A phenylalanine on a helix lay at the heart of the binding site on this target, the NAD/NADP transhydrogenase alpha subunit from Bacillales (possibly a single domain of it). Hydrophobic side chains and several acidic ones made up much of the surface around it. The binder was a nanobody. All structures and binding changes here were computed, not measured, and reflect a model's assessment of each interface.

Target sequence: MKCIAVYTNSFELFSDIFEQVINTPLADNEEKVIEGITVSESGEVPQNYIDKMKTKTEVVVMKVKDSDITILQHRDVFEIFLPEKEKVVMS

Starting nanobody: QLQLVESGGGLVQAGGSMRLSCAASGTITRGSMGWHRQAPGKQRELVALISGSIQKYDDSVKGRFTISRDNTKNTVYLQMNSLKVEDTAVYYCAARLSRDVDEDYWGQGTQVTVSS

Here is the predicted structure of the unmutated complex.
Amino acid sequence: MKCIAVYTNSFELFSDIFEQVINTPLADNEEKVIEGITVSESGEVPQNYIDKMKTKTEVVVMKVKDSDITILQHRDVFEIFLPEKEKVVMS
Amino acid sequence: QLQLVESGGGLVQAGGSMRLSCAASGTITRGSMGWHRQAPGKQRELVALISGSIQKYDDSVKGRFTISRDNTKNTVYLQMNSLKVEDTAVYYCAARLSRDVDEDYWGQGTQVTVSS
């Protein structure tokens, strides 16, 4: 899964830019600043890494409605894990 | 001057279900809305937040509570299932509109009492 790191500890700031972040192409190791928040492509991660992180008490797992996207918050970063299959966006 | 009005609280047996509603007096296009709760003698704690498509839950309610939003009614809901006595508290609706305005808006609260 592709991982995008969003560097903030604010759920509100993260959620404000979330749709822009997932719809903005990022090259490997590219950083951008979106609304004052640093966003970086962190490479692909295997599913077993994600499964292991979900078991940690310091990690908050978040759901995205009608989506296979996983979000993990820990410390001052939100990590977005995008499925390799591009989903067909139907409203 | 956003106003939030909670409804739906009351008395329920353990194992039961209840749905809370929070109606906002204005349109909320950005930011988050959600629920906090406060049991007697305890600090107010986050229960659930919703912002856009993203939902966040306290570990103590995951799998039992569901937050949802109806933008056409400017209303946020909390569906509470498999209720426990420990869920007894005053539930407050809250909104934070934007990162640029650090203002929290709170409802007056609704009592939820879970009896065994």
């Amino acid at each position: 899964m592709k991982c995008i790191a969003v560097y903030t500890n604010s759920f509100e700031l993260f959620s404000d830019i979330f749709e822009q972040v997932i719809n903005t192409p990022l090259a490997d190791n590219e950083e951008k600043v979106i609304e004052g928040i640093t966003v970086s492509e962190s490479g692909e991660v295997p599913q077993n890494y994600i499964d292991k992180m979900k078991t940690k008490t310091e990690v908050v797992v978040m759901k995205v409605k009608d989506s296979d996207i996983t979000i993990l918050q820990h410390r001052d970063v939100f990590e977005i894990f995008l499925p390799e299959k591009e989903k067909v966006v139907m409203s | 001057q956003l106003q939030l009005v909670e409804s739906g609280g009351g008395l329920v047996q353990a194992g039961g279900s209840m749905r809370l509603s929070c109606a906002a007096s204005g349109t909320i296009t950005r930011g988050s809305m959600g629920w906090h709760r406060q049991a007697p003698g305890k600090q107010r704690e986050l229960v659930a937040l919703i912002s856009g498509s993203i939902q966040k839950y306290d570990d103590s309610v995951k799998g039992r509570f569901t937050i949802s939003r109806d933008n056409t009614k400017n209303t946020v809901y909390l569906q509470m299932n498999s209720l426990k006595v420990e869920d007894t508290a005053v539930y407050y609706c809250a909104a934070r509109l934007s990162r640029d305005v650090d203002e929290d808006y709170w409802g007056q609260g609704t009592q939820v009492t879970v009896s065994s």

Numbering runs sequentially along each chain and follows no antibody scheme. That phenylalanine, target Phe11, touched binder Ser32 in CDR1 and Leu49, Ser51, Ile54 and Lys56 in CDR2. The CDR2 backbone paired with target Lys63 and Lys65, while CDR1 and CDR3 met target Glu12 and Glu35. Every mutation was made in the nanobody, on the running best, which at first was the starting design.

## Ile54 to Asn, Gln55 to Thr

This variant combined Ile54 to Asn with Gln55 to Thr, and its predicted binding was weaker than that of the running best. Binder Ile54 had nestled among target Phe11, Phe14, Ser15, Phe18, Met62 and Ile71, while Gln55 bonded to target Lys63 through the backbone. The variant could not be placed reliably. A polar amide probably suited that greasy pocket poorly, though the mutations were not separated.

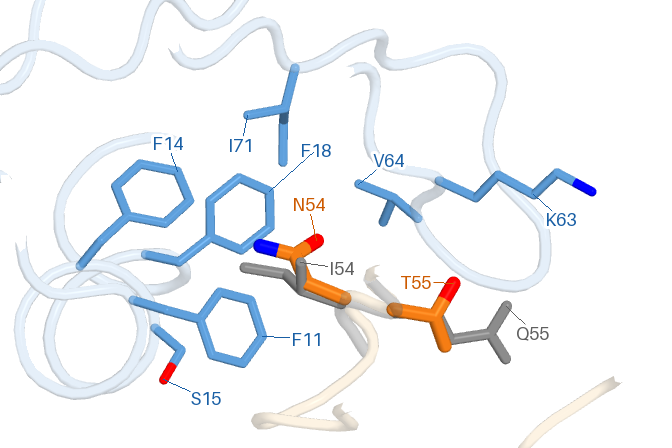
Ile54 to Asn and Gln55 to Thr are overlaid on the earlier pose, with old side chains gray, new ones orange, and target residues such as Phe11, Phe18 and Lys63 blue. In every panel, a dashed line is a polar contact in that particular model; some don't hold up in repeat predictions, and the text doesn't count them.

## Arg96 to Tyr

The binder bearing Arg96 to Tyr was predicted to engage the target less tightly than the running best. In CDR3, Arg96 had rested against target Glu12. No trustworthy pose emerged, but losing a positive charge beside that carboxylate was a plausible cause.

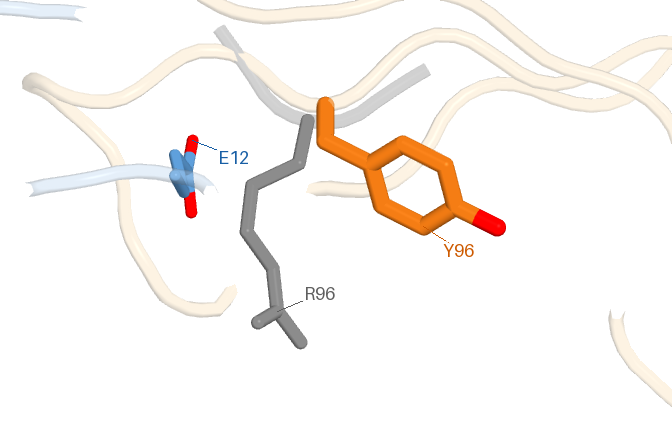
Arg96 to Tyr is shown beside target Glu12.

## Ser53 to Thr, Arg96 to Lys

Once Ser53 to Thr and Arg96 to Lys were in the sequence, predicted affinity was higher. Binder Thr53 kept the backbone hydrogen bond to target Lys65, and binder Lys96 kept a positive side chain against target Glu12. Elsewhere, binder Ser98 gained a hydrogen bond to target Asp16, which may have helped. Neither mutation could be credited alone, and both were carried forward.

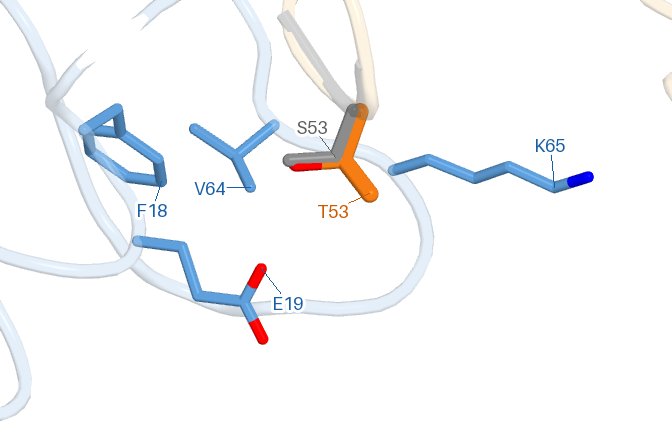
Ser53 to Thr is shown with target Phe18, Glu19, Val64 and Lys65.

## Ile54 to Leu, Ser98 to Pro

When Ile54 to Leu and Ser98 to Pro were made, modelled recognition of the target deteriorated sharply. No dependable structure resulted. Proline lacks the hydroxyl that binder Ser98 had offered target Asp16, and leucine branches differently from the pocket-filling isoleucine, so either could have been responsible.

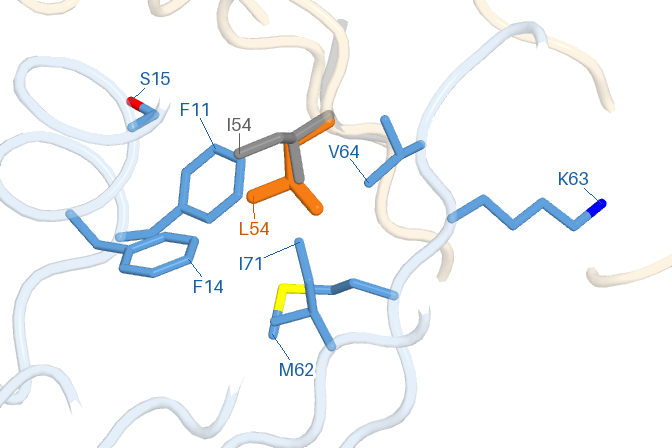
Ile54 to Leu is overlaid on the earlier pose among target Phe11, Phe14, Met62 and Ile71.

## Arg30 to Tyr, Ser32 to Asn

Here Arg30 to Tyr and Ser32 to Asn were assessed, and predicted binding was far weaker than that of the running best. In CDR1, Arg30 had formed salt bridges with target Asp16 and Glu35, and Ser32 had hydrogen-bonded to target Glu12. The new contacts were uncertain, but tyrosine could not supply the charge, and asparagine may have crowded its site.

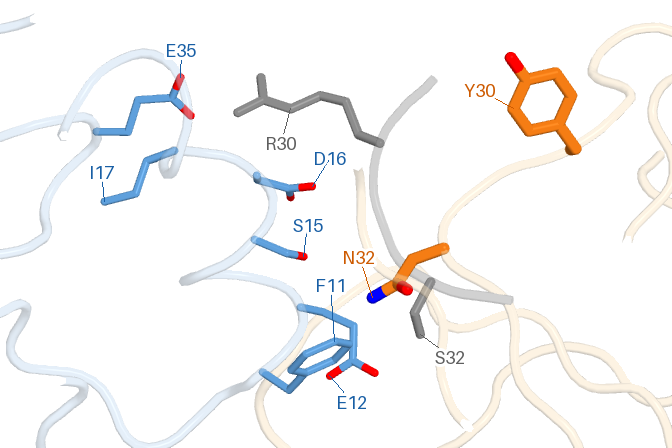
Arg30 to Tyr and Ser32 to Asn are overlaid on the earlier pose near target Glu12, Asp16 and Glu35.

## Thr53 to Gly, Ile54 to Leu

The binder carrying Thr53 to Gly and Ile54 to Leu was predicted to hold the target far less tightly than the running best. Its position was unresolved. Glycine may have loosened the backbone that paired with target Lys65, just as leucine altered the fit in the adjoining pocket.

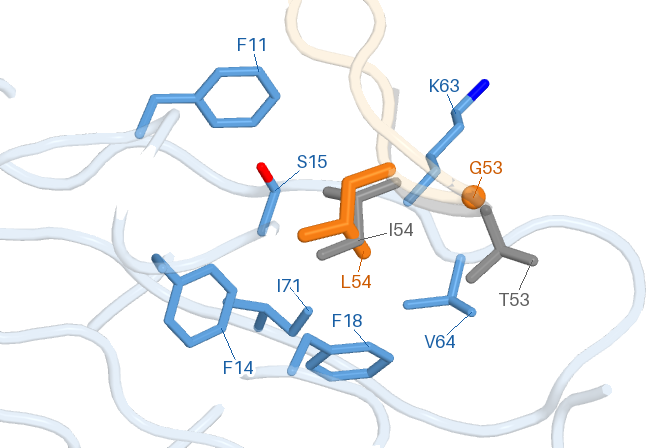
Thr53 to Gly and Ile54 to Leu are shown with target Phe11, Phe14, Phe18 and Val64.

## Ile54 to Leu, Gln55 to Thr

With Ile54 to Leu and Gln55 to Thr in the sequence, computed affinity was lower. Binder Leu54 stayed against the target's phenylalanines but exchanged Met62 and Ile71 for Val64, suggesting a poorer fit. Binder Thr55 preserved the backbone bond to target Lys63. A new hydrogen bond from binder Lys56 to target Gln73 evidently did not compensate.

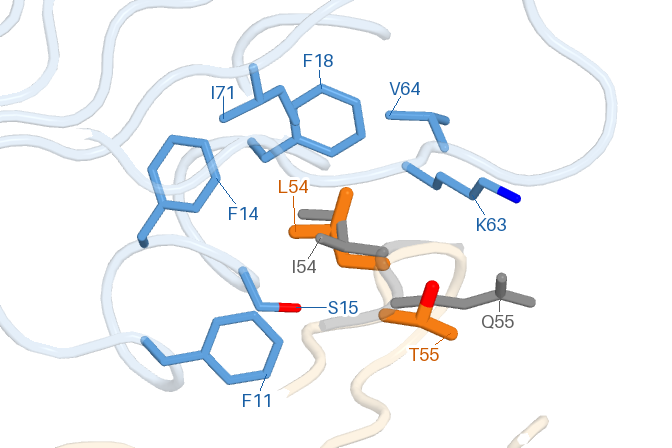
Ile54 to Leu and Gln55 to Thr are shown with target Phe11, Phe18, Lys63 and Val64.

## Leu49 to Tyr, Ile54 to Val

When Leu49 to Tyr and Ile54 to Val were introduced, predicted recognition deteriorated greatly. Both original side chains had leaned on target Phe11. With no reliable pose, one could only infer that enlarging one and shrinking the other spoiled the fit around that ring.

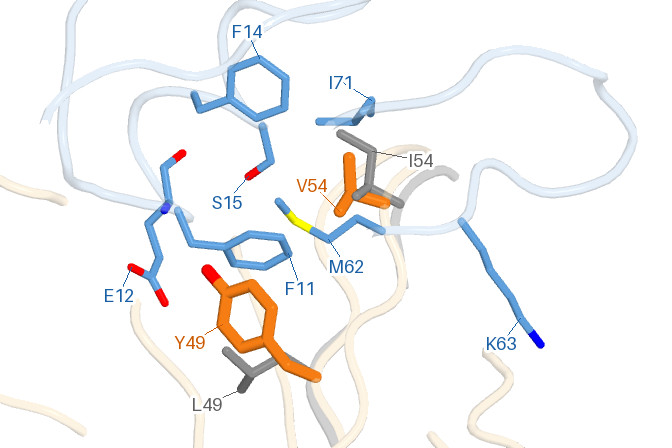
Leu49 to Tyr and Ile54 to Val are overlaid on the earlier pose near target Phe11, Glu12 and Met62.

## Ile54 to Val

This variant carried Ile54 to Val alone, and its predicted binding was weaker than that of the running best. Valine, a carbon shorter, kept most pocket contacts but no longer reached target Ser15, and binder Ser98 lost its bond to target Asp16. The milder decline suggested that Tyr49 had added to the previous variant's loss.

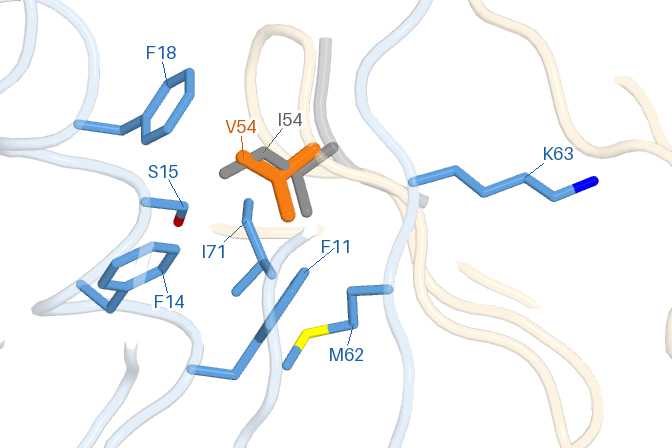
Ile54 to Val is shown among target Phe11, Phe14, Ser15, Phe18, Met62 and Ile71.

## Ser32 to Pro, Arg99 to Ser

The binder bearing Ser32 to Pro and Arg99 to Ser was expected to engage the target much less tightly than the running best. Binder Arg99 had touched target Leu13 and formed a salt bridge with Glu35. No credible complex was obtained, but removing both that charge and the hydroxyl facing target Glu12 probably hurt.

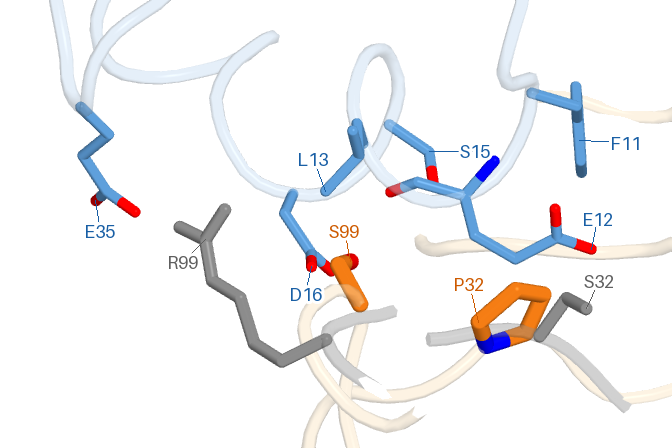
Ser32 to Pro and Arg99 to Ser are overlaid on the earlier pose near target Glu12, Leu13 and Glu35.

## Ser51 to Thr, Ile54 to Tyr

Once Ser51 to Thr and Ile54 to Tyr were in place, predicted affinity was far lower. Both original residues had contacted target Phe11 and Ser15, and both replacements added bulk. Tyrosine was probably too large for the pocket, although the structure was too uncertain to confirm this.

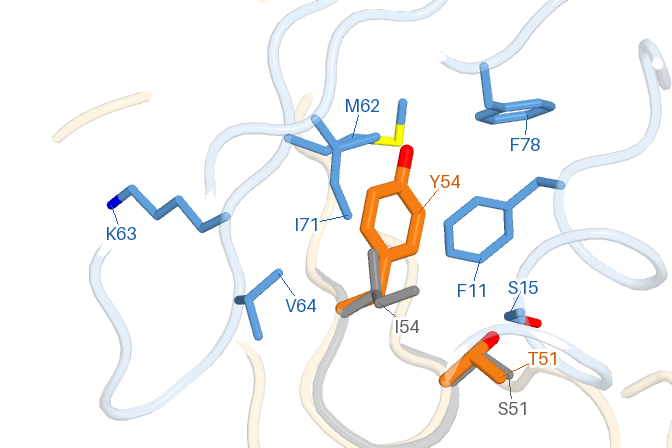
Ser51 to Thr and Ile54 to Tyr are overlaid on the earlier pose near target Phe11, Ser15, Ile71 and Phe78.

## Ser51 to Ala

When Ser51 to Ala was made, modelled recognition improved. Alanine gave up the hydrogen bond to target Ser15 and stayed against Phe11, so the contacts alone did not explain the gain. Burying a hydroxyl can cost more than its hydrogen bond repays, and a methyl group may have suited the ring better. The mutation joined the running best.

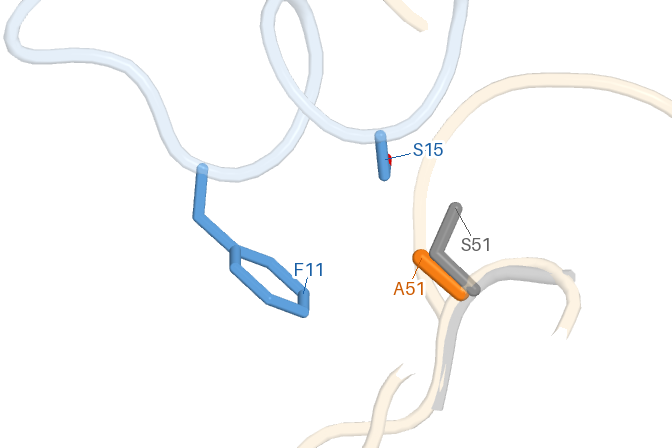
Ser51 to Ala is shown beside target Phe11 and Ser15.

## Lys56 to Asn

The Lys56 to Asn variant was assessed next, and its predicted binding was far weaker than that of the running best. The lysine had lain across target Phe11, Val60 and Met62 and hydrogen-bonded to Gln73. The variant had no convincing placement, but short, polar asparagine probably could not cover that hydrophobic patch.

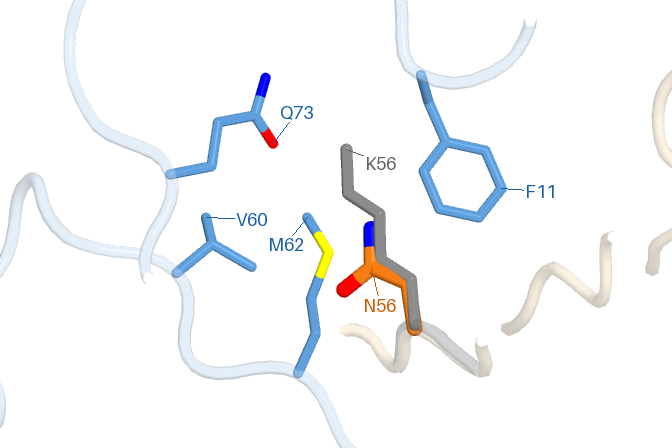
Lys56 to Asn is shown with target Phe11, Val60, Met62 and Gln73.

## Thr53 to Arg, Lys56 to Val

The binder bearing Thr53 to Arg and Lys56 to Val was predicted to engage the target more tightly than the running best. Binder Arg53 kept the backbone pairing with target Lys65 and added a salt bridge to Glu19, contact with Val64 and another hydrogen bond to the Lys65 backbone. Binder Val56 lost target Val60 and Gln73 but still covered Phe11 and Met62, suggesting that nonpolar contact mattered more there than charge. Both mutations were carried forward, their separate contributions unknown.

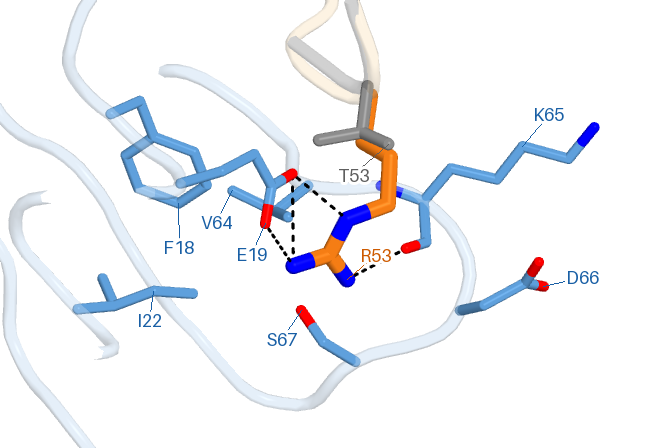
Thr53 to Arg is shown with target Phe18, Glu19, Val64 and Lys65.

## Arg53 to Leu, Lys96 to Asn

With Arg53 to Leu and Lys96 to Asn in the sequence, computed affinity was much lower. The mutations removed positive charges beside target Glu19 and Glu12, respectively. That probably weakened the match to this acidic surface, though the new contacts could not be established.

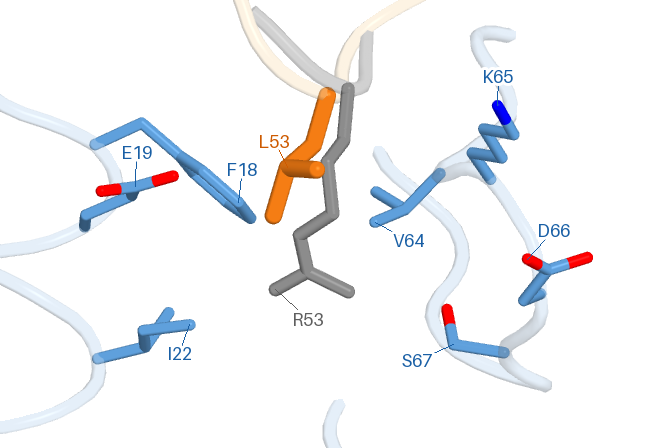
Arg53 to Leu is shown with target Glu19, Ile22, Val64 and Lys65.

## Arg53 to Gly

When Arg53 to Gly was made alone, predicted recognition deteriorated severely. Glycine made no lasting contact, and the nanobody shifted. Binder Tyr57, Asp59 and Lys62 now met target Lys63, while binder Arg30, Gly31 and Ile54 lost their links to target Glu35, Asp16 and Phe11, respectively. Losing the side chain and freeing the backbone apparently let CDR2 slip out of register.

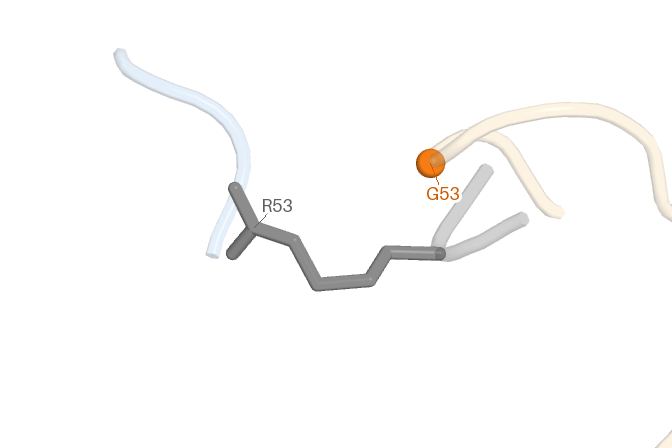
Arg53 to Gly is shown with the old binder laid onto the new pose and no target residue near enough to draw.

## Arg53 to Gly, Ile54 to Phe

This variant paired Arg53 to Gly with Ile54 to Phe, and its predicted binding was far weaker than that of the running best. No pose could be trusted. Glycine removed the salt bridge to target Glu19 and had been very costly alone, so the effect of a ring in the pocket remained unclear.

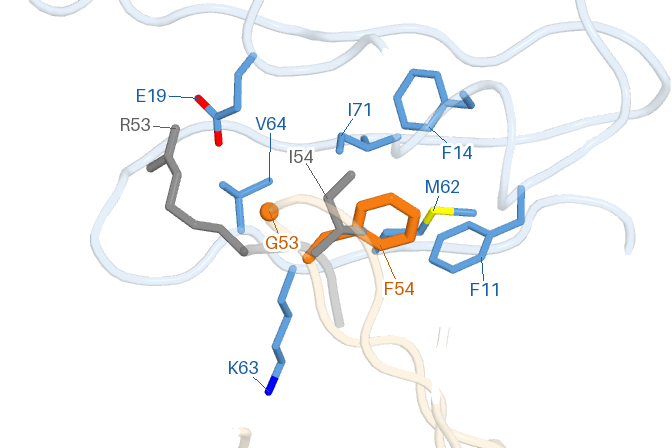
Arg53 to Gly and Ile54 to Phe are overlaid on the earlier pose near target Phe11, Phe14 and Glu19.

## Leu49 to Ile, Ser98 to Asn

The binder carrying Leu49 to Ile and Ser98 to Asn was predicted to hold the target less tightly than the running best. Binder Ile49 still touched target Phe11, but Asn98 did not maintain the serine's contacts with target Glu12, Leu13 and Asp16. Binder Gly31 lost its bond to target Asp16, and binder Arg99 gained packing against Glu12 as Ser32 lost it. The contacts pointed toward position 98, without isolating it.

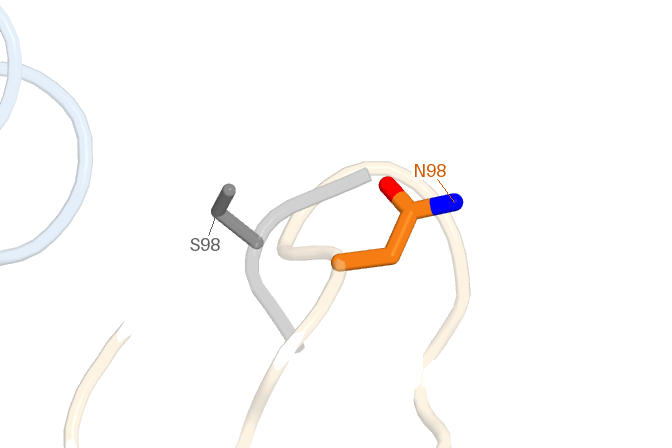
Ser98 to Asn is shown with the old binder laid onto the new pose and no target residue within drawing range.

## Ser32 to Tyr, Leu49 to Val

Once Ser32 to Tyr and Leu49 to Val were in the sequence, predicted affinity was far lower. Both new residues touched target Phe11, but tyrosine lay against target Glu12 without the serine's hydrogen bond. Binder Lys96 gained a salt bridge to that glutamate, while binder Gly31 lost its bond to target Asp16. The bulky ring may have displaced CDR1, though the smaller valine could also have contributed.

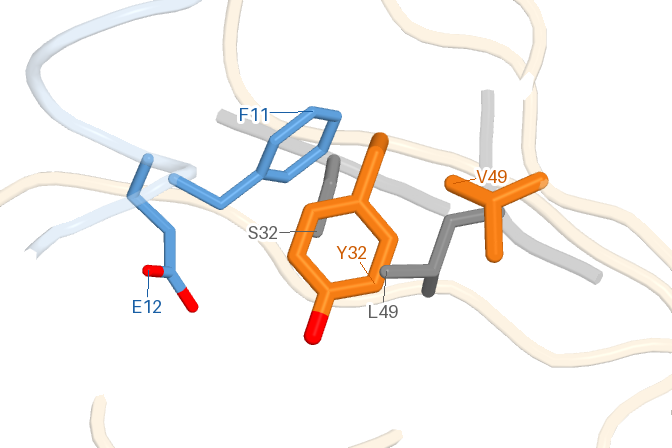
Ser32 to Tyr and Leu49 to Val are shown beside target Phe11 and Glu12.

## What the predictions favored

The overall best design differed from the start by Ser51 to Ala, Ser53 to Arg, Lys56 to Val and Arg96 to Lys. Its predicted binding was far stronger, and its interface was modelled with moderate confidence.

Its sequence: QLQLVESGGGLVQAGGSMRLSCAASGTITRGSMGWHRQAPGKQRELVALIAGRIQVYDDSVKGRFTISRDNTKNTVYLQMNSLKVEDTAVYYCAAKLSRDVDEDYWGQGTQVTVSS

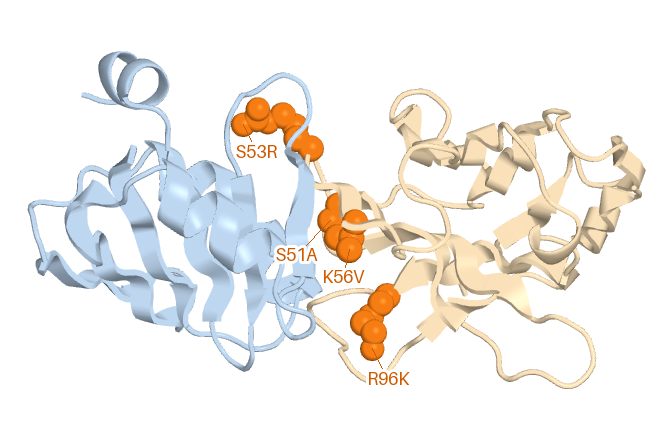
The whole final complex is shown with the target pale blue, the binder pale orange and side chains that differ from the start as orange spheres.

The predictions favored a binder whose CDR2 paired its backbone with target Lys63 and Lys65 and set isoleucine at position 54 into the hydrophobic pocket. Around target Phe11, the favored combination was leucine at binder position 49, alanine at 51 and a side chain offering nonpolar contact, such as valine, at 56. On the acidic rim, it placed binder Arg30 by target Asp16 and Glu35, binder Arg53 by Glu19, and binder Lys96 by Glu12. Small serines at binder positions 32 and 98 supplied hydrogen bonds to target Glu12 and Asp16.

Single mutations argued against glycine at binder position 53, valine at 54, asparagine at 56 and tyrosine at 96. Paired mutations argued, less directly, against the other replacements tried for Ile54, added bulk beside target Phe11, and removal of the positive charges or serines facing the acidic rim.